Fitting a nanobody to a Tox-PL-2 domain

This site poses a problem of mixed chemistry: a loop bearing acidic and aromatic side chains lies beside a helical stretch of amides, hydrocarbon and positive charge. One binder must suit both. The target is a Tox-PL-2 domain-containing protein from Scytonema hofmannii, and the binder is a nanobody. Every structure and effect described here is computed, not measured.

Target sequence: MSDIVNSFKPNNNLKCVECAQKIEDYLKEKNIRGERVELNTPRLTPYDDNIYDDSLPQGSDAISENGHHRGIEITVNGERKVFDNHHPDGVPTEQWKNNLVFDSKIRLGAIFIEERYRF

Starting nanobody: QVQLQESGGGLEQAGDSLRLSCAASGLTFSNYRIGWFRQAPGKEREFVAYILRSGALSYYTNSVKGRFTISRDNAKNTVYLQMNSLKPEDTAVYYCARIKDLNGILSVSSADYWGQGTQVTVSS

A model of the two together, with the target as the first chain:
């Protein structure tokens, strides 16, 4: 898991789809069940194409410029965690969503459009 | 235990500038979301400014846009509020606060821990 994510870390902004697919394929090979969680901004403002991850270090850029981000959710020791291209060790799912910021979330109280795909 | 301490408040004239500081004690400052709020006399406490922990983006209440600038120095465990072109309407106690979540419009309910506050008074 973390080796897959770590292969994307340098310059891995905007590569969430490719990373999530590799994690999903790895888990399927290991017969580990999970969900791909896909988030889209509702695009209520022109700036909603930019998604930021508030857990990332100072100087980090947007993690998405097309209003879309995704990760892989599995249960680890009874806790639901999401793995994405920036989080090789996983993040509790609610913390992961809390850390993700787009313009209309903060300005208008908008929420992500969330879709989940079981595997 | 982490504490938030505001400083830099005072009496200013309209048009002046003032910089507030919010110092946090603790080794985990980089994990804290810190925002500025204010409470004018007779009014409810309101959101003023927030900066992402990364520094990539800042948010301001409309009445201060273009005049106030929030910044964050993780090495000094401090969040700043640079207030330029002060107006009498900016008179308030200014609080820094830890933001517990980013699940909507930033408001008083977003904060779970508050500093003691620093008074800013702007005379015409």

Numbering runs sequentially along each chain and follows no antibody scheme. Each round makes substitutions in the baseline, the best nanobody so far.

1. Q: Binder Arg33 forms a salt bridge with target Asp54 and a hydrogen bond with Asn99. Binder Tyr50 also bonds to Asp54, while Leu52 rests against target Tyr52, Asp54 and Val101. Could Arg33Gln, Tyr50Phe and Leu52Ile give a tighter hold?

A: No, the predicted hold is far looser, with no reliable pose. Removing both a charge and a hydroxyl plausibly leaves Asp54 short of partners, though no single substitution can be blamed.

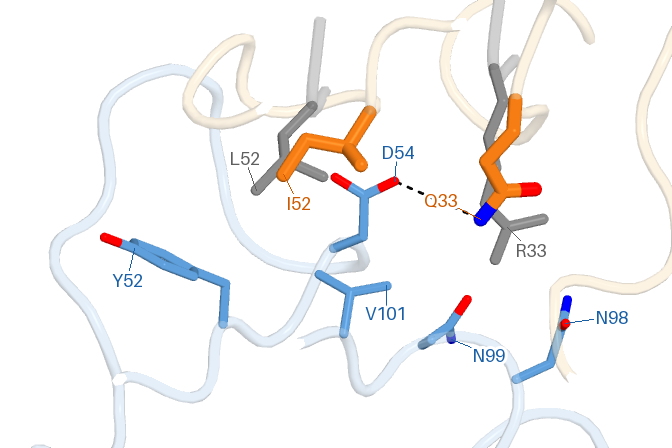
Leu52Ile and Arg33Gln near target Tyr52, Asp54 and Asn99, with old side chains gray, new ones orange and target residues blue. Dashes in these pictures mark polar contacts in a single prediction; the text counts only contacts that most of the models share.

2. Q: Binder Arg53 pairs with target Asp54, Ser54 makes a backbone bond to target Gly59, and Ala56 touches target Tyr52. How do Arg53Lys, Ser54Thr and Ala56Leu change binding?

A: They sharply erode predicted binding, and the nanobody's placement becomes uncertain. Added bulk may crowd CDR2, or lysine may poorly replace arginine's multiple hydrogen bonds.

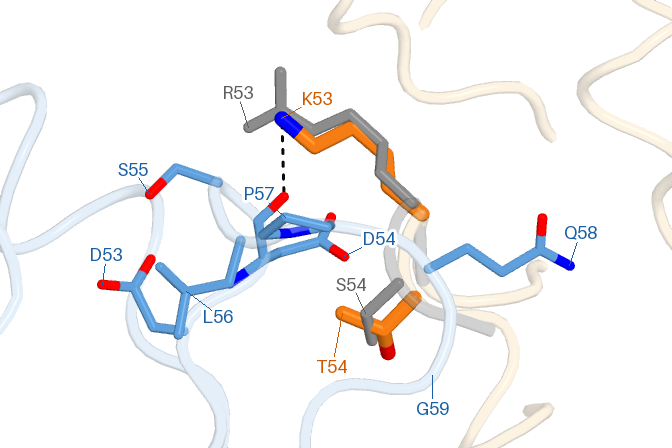
Ser54Thr and Arg53Lys beside target Asp54 and Gly59.

3. Q: Binder Ser54 meets target Gly59 through its backbone. Is Ser54Asn alone good or bad for binding?

A: Good, by prediction. Asparagine keeps that bond, adds one to the target's Asp53 backbone and lies against Asp54. Its longer polar reach seems to outweigh the bonds that binder Arg33, Tyr50 and Arg53 lose to Asp54. Ser54Asn joins the baseline.

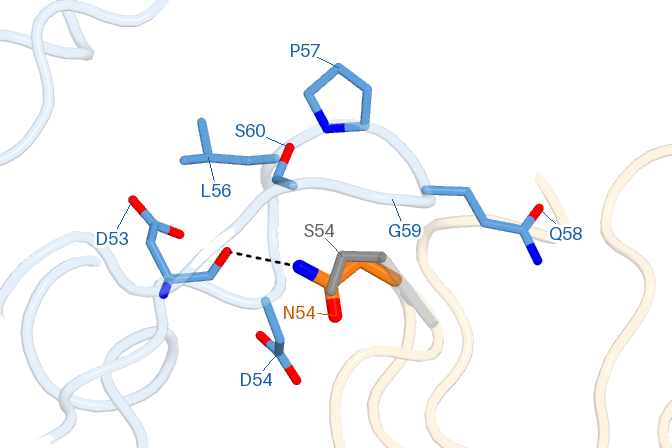
Ser54Asn with target Asp53, Asp54 and Gly59.

4. Q: Binder Arg33 now hydrogen-bonds to target Asn98. Does Arg33Gly make a stronger binder, a weaker one, or no change?

A: A much weaker predicted binder, lacking a dependable pose. Glycine removes the long, charged side chain that probably helps anchor the nanobody.

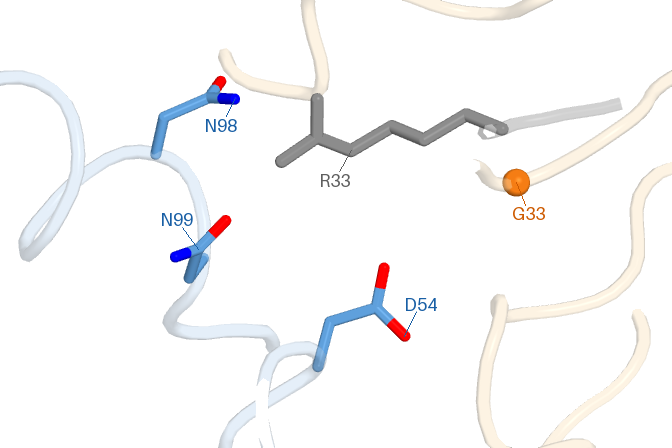
Arg33Gly near target Asp54, Asn98 and Asn99.

5. Q: Binder Arg53 engages target Asp54 and Asn99, Gly104 grazes target Lys105 and Gly109, and Ile105 touches target Leu108. Could Arg53Lys, Gly104Tyr and Ile105Val tighten the hold?

A: No, the modelled hold is far looser. Lysine still touches Asp54 but loses the salt bridge and the Asn99 bond. Tyrosine spreads over target Arg107, Leu108 and Gly109, and valine shifts to target Ile106. The lost polar bonds may matter more than this added packing.

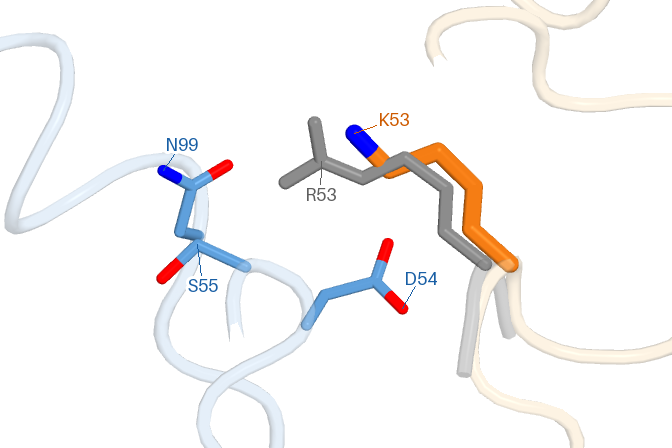
Arg53Lys beside target Asp54, Ser55 and Asn99.

6. Q: Binder Leu102 bonds through its backbone to target Asn98 and leans on target Ile106, which binder Leu106 only brushes. What do Leu102Lys and Leu106Ile do to binding?

A: They boost predicted binding, and both enter the baseline. Lys102 lies against Asn98, while the new isoleucine has no lasting contact. Binder Arg33 regains its salt bridge with target Asp54 and binder Asn54 bonds to the target's Leu56 backbone, so the benefit may be indirect.

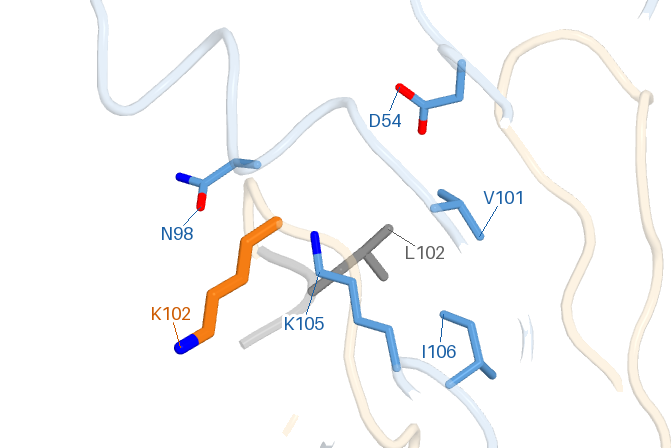
Leu102Lys near target Asp54, Asn98 and Ile106.

7. Q: Binder Ile105 covers target Leu108 and Gly109, and binder Ile106 has no regular partner. Are Ile105Ala and Ile106Val good or bad for binding?

A: Bad, in the prediction. Alanine reaches Leu108 but not Gly109, although valine gains packing and a backbone bond with target Ile106. Trimming both side chains may leave too little hydrocarbon against this patch.

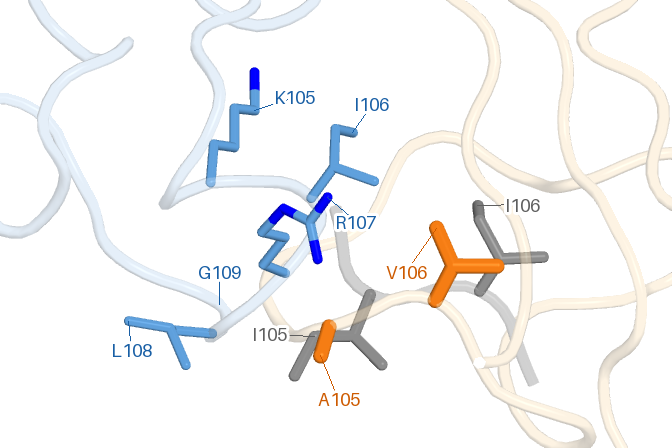
Ile105Ala and Ile106Val facing target Ile106, Leu108 and Gly109.

8. Q: Binder Asp101 makes a backbone bond to target Asn98, and Ile105 sits on target Leu108 and Gly109. Sort Asp101Leu with Ile105Met: stronger, weaker or no change?

A: Essentially no predicted change, so the baseline stands. Leucine meets target Ile106 and methionine keeps Leu108, but binder Asn54 loses two bonds to the target's backbone. Gains and losses may cancel.

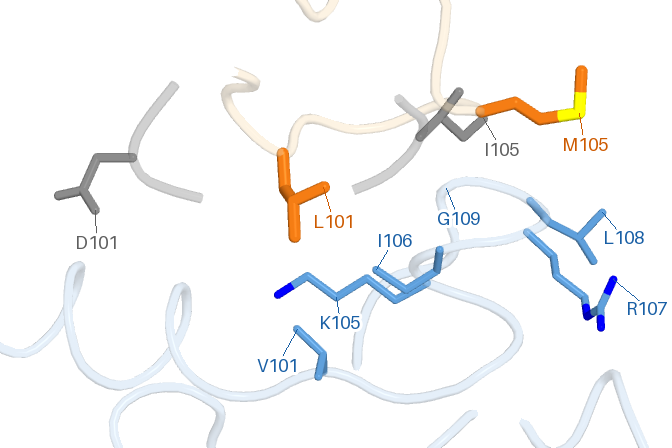
Ile105Met and Asp101Leu near target Ile106 and Leu108.

9. Q: Binder Leu57 touches target Tyr52, and Lys102 touches target Asn98. Could Leu57Ile and Lys102Leu give a tighter hold?

A: No, a looser hold is predicted. Isoleucine keeps Tyr52, and Leu102 touches target Ile106 and makes backbone bonds to Asn98 and Lys105. Binder Asn54 and Asn103, however, lose contacts with target Asp54. Alongside round 6, this suggests that lysine suits position 102, though it is never tested alone.

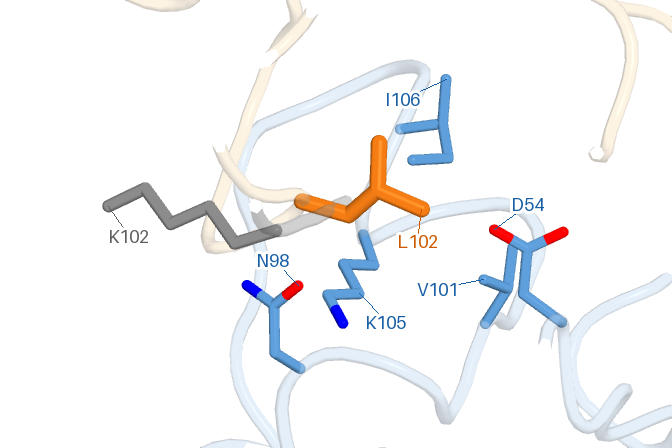
Lys102Leu near target Asn98, Lys105 and Ile106.

10. Q: Binder Gly104 skims target Lys105 and Ile106. How does Gly104Lys change binding?

A: It severely erodes computed binding. The new lysine hardly meets Lys105, and neighbouring binder Lys102 and Asn103 lose contacts with target Asn98. Repulsion between the new lysine and Lys105 may unsettle CDR3.

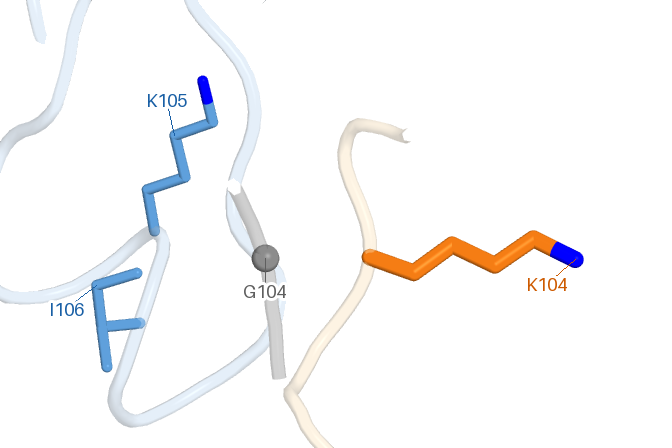
Gly104Lys beside target Lys105 and Ile106.

11. Q: Binder Asn31, in CDR1, has no consistent contact with the target. Is Asn31Asp good or bad for binding?

A: Neither, by prediction, and it is not kept. Aspartate also finds no partner, so its charge probably sits too far away to matter.

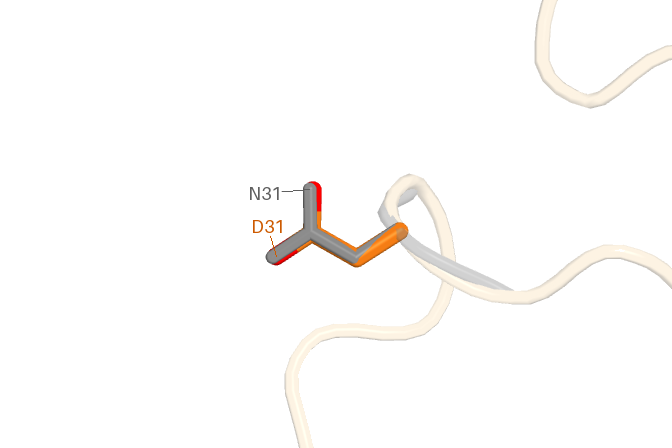
Asn31Asp, with no target residue near enough to draw.

12. Q: Binder Arg33 bridges to target Asp54 and bonds to Asn99. Does Arg33His make a stronger binder, a weaker one, or no change?

A: A weaker predicted binder. Histidine, shorter and mostly neutral, touches Asp54 but makes neither bond. Binder Lys102 takes up a salt bridge with Asp54, apparently without compensating. As with glutamine and glycine, arginine's reach and charge seem to be missed.

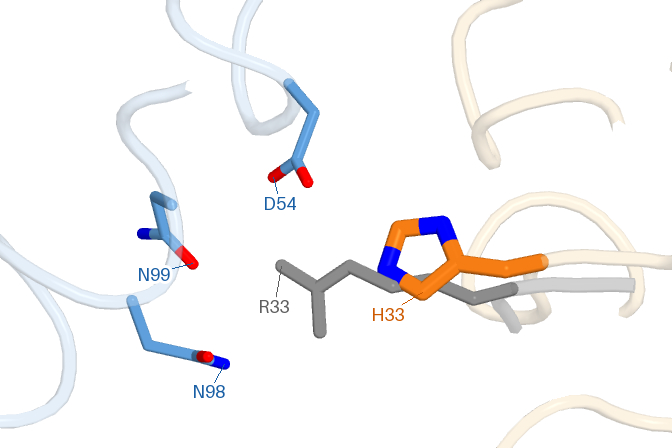
Arg33His near target Asp54, Asn98 and Asn99.

13. Q: Binder Lys100 has no stable target contact, Asp101 bonds through its backbone to target Asn98, and Ile105 covers target Leu108 and Gly109. Could Lys100Pro, Asp101Leu and Ile105Met tighten the hold?

A: Yes, the predicted hold is tighter, and all three join the baseline. Methionine spans target Arg107, Leu108 and Gly109, leucine just grazes Asn98, and proline has no steady partner. Only Lys100Pro separates this design from round 8, so it makes the difference in this combination, perhaps by stiffening CDR3 in a useful shape.

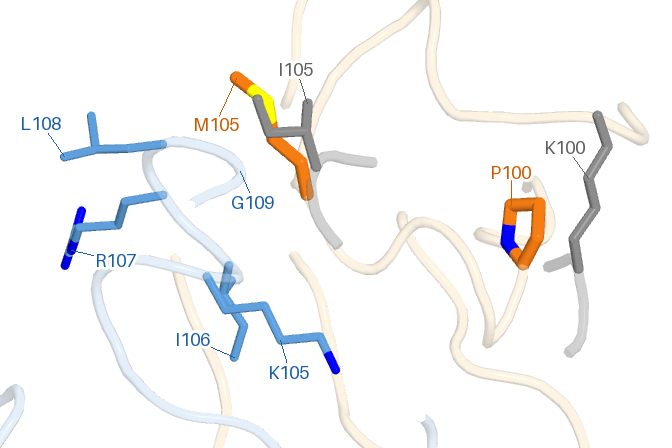
Ile105Met and Lys100Pro, with target Arg107, Leu108 and Gly109.

14. Q: Binder Leu52 touches target Asp54 and Val101, Arg53 binds target Asp54 and Asn99, and Leu57 rests on target Tyr52. What do Leu52Ile, Arg53Asn and Leu57Met do to binding?

A: They erode predicted binding. Isoleucine and methionine both lie against Tyr52, while Asn53 merely touches Asp54. Losing arginine's salt bridge and hydrogen bonds is a likely cause, though the substitutions come together.

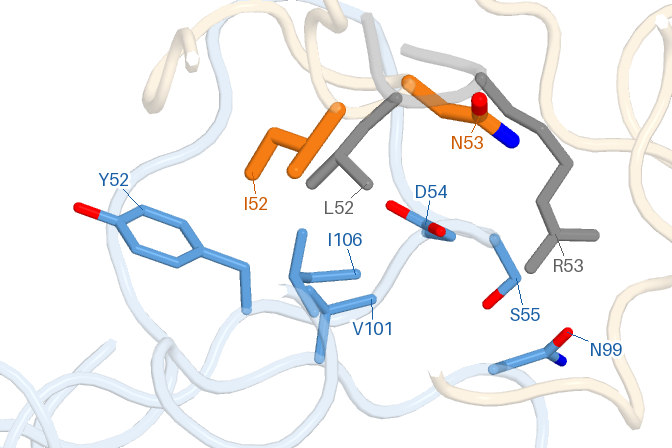
Arg53Asn and Leu52Ile near target Tyr52, Asp54 and Asn99.

15. Q: Binder Gly104 still makes only glancing contact with target Lys105 and Ile106. Is Gly104Asp good or bad for binding?

A: Good, in the prediction, and it enters the baseline. Aspartate settles against Lys105 and forms a salt bridge. Given the opposite result with lysine in round 10, charge complementarity is the likely explanation.

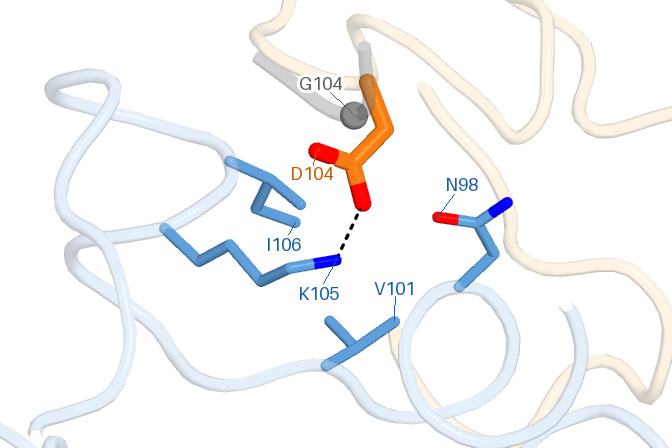
Gly104Asp beside target Lys105 and Ile106.

16. Q: Binder Leu52 lies against target Asp54 and Val101. Sort Leu52Ile alone: stronger, weaker or no change?

A: No appreciable predicted change, so leucine stays. Its isomer keeps both contacts. This points toward the accompanying substitutions in rounds 1 and 14, although those baselines differ.

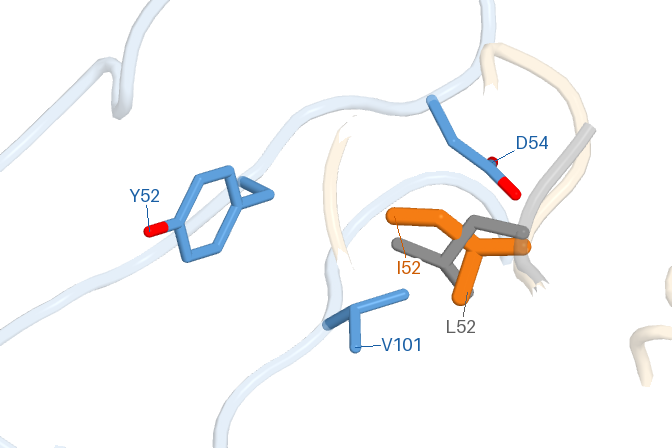
Leu52Ile with target Tyr52, Asp54 and Val101.

The best design comes from round 15 and carries Ser54Asn, Lys100Pro, Asp101Leu, Leu102Lys, Gly104Asp, Ile105Met and Leu106Ile. It is predicted to bind far better than the starting nanobody, with a confidently modelled interface.

Final nanobody: QVQLQESGGGLEQAGDSLRLSCAASGLTFSNYRIGWFRQAPGKEREFVAYILRNGALSYYTNSVKGRFTISRDNAKNTVYLQMNSLKPEDTAVYYCARIPLKNDMISVSSADYWGQGTQVTVSS

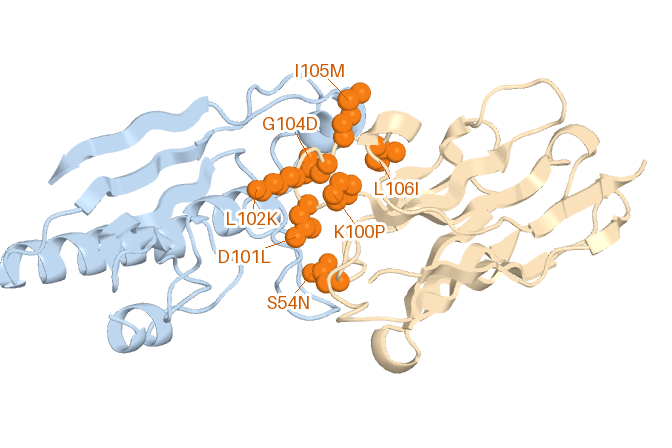
The final complex, with the target pale blue, the binder pale orange and side chains that differ from the start as orange spheres.

The predictions favor charge matching at two places: binder Arg33 and Arg53 around target Asp54, and binder Asp104 against target Lys105. The arginines also bond to target Asn98 and Asn99, while an amide at binder position 54 reaches the target loop's backbone.

Around these anchors, they favor nonpolar packing. Binder Ala56 and Leu57 meet target Tyr52, and leucine or isoleucine at 52 meets target Val101. Binder Tyr50, Tyr59 and Ile106 gather on target Ile106, and a long side chain such as Met105 covers target Arg107 to Gly109. Pro100 and possibly Lys102 seem to help indirectly.

The predictions argue against replacing either arginine, placing positive charge at binder position 104, or shrinking positions 105 and 106 together.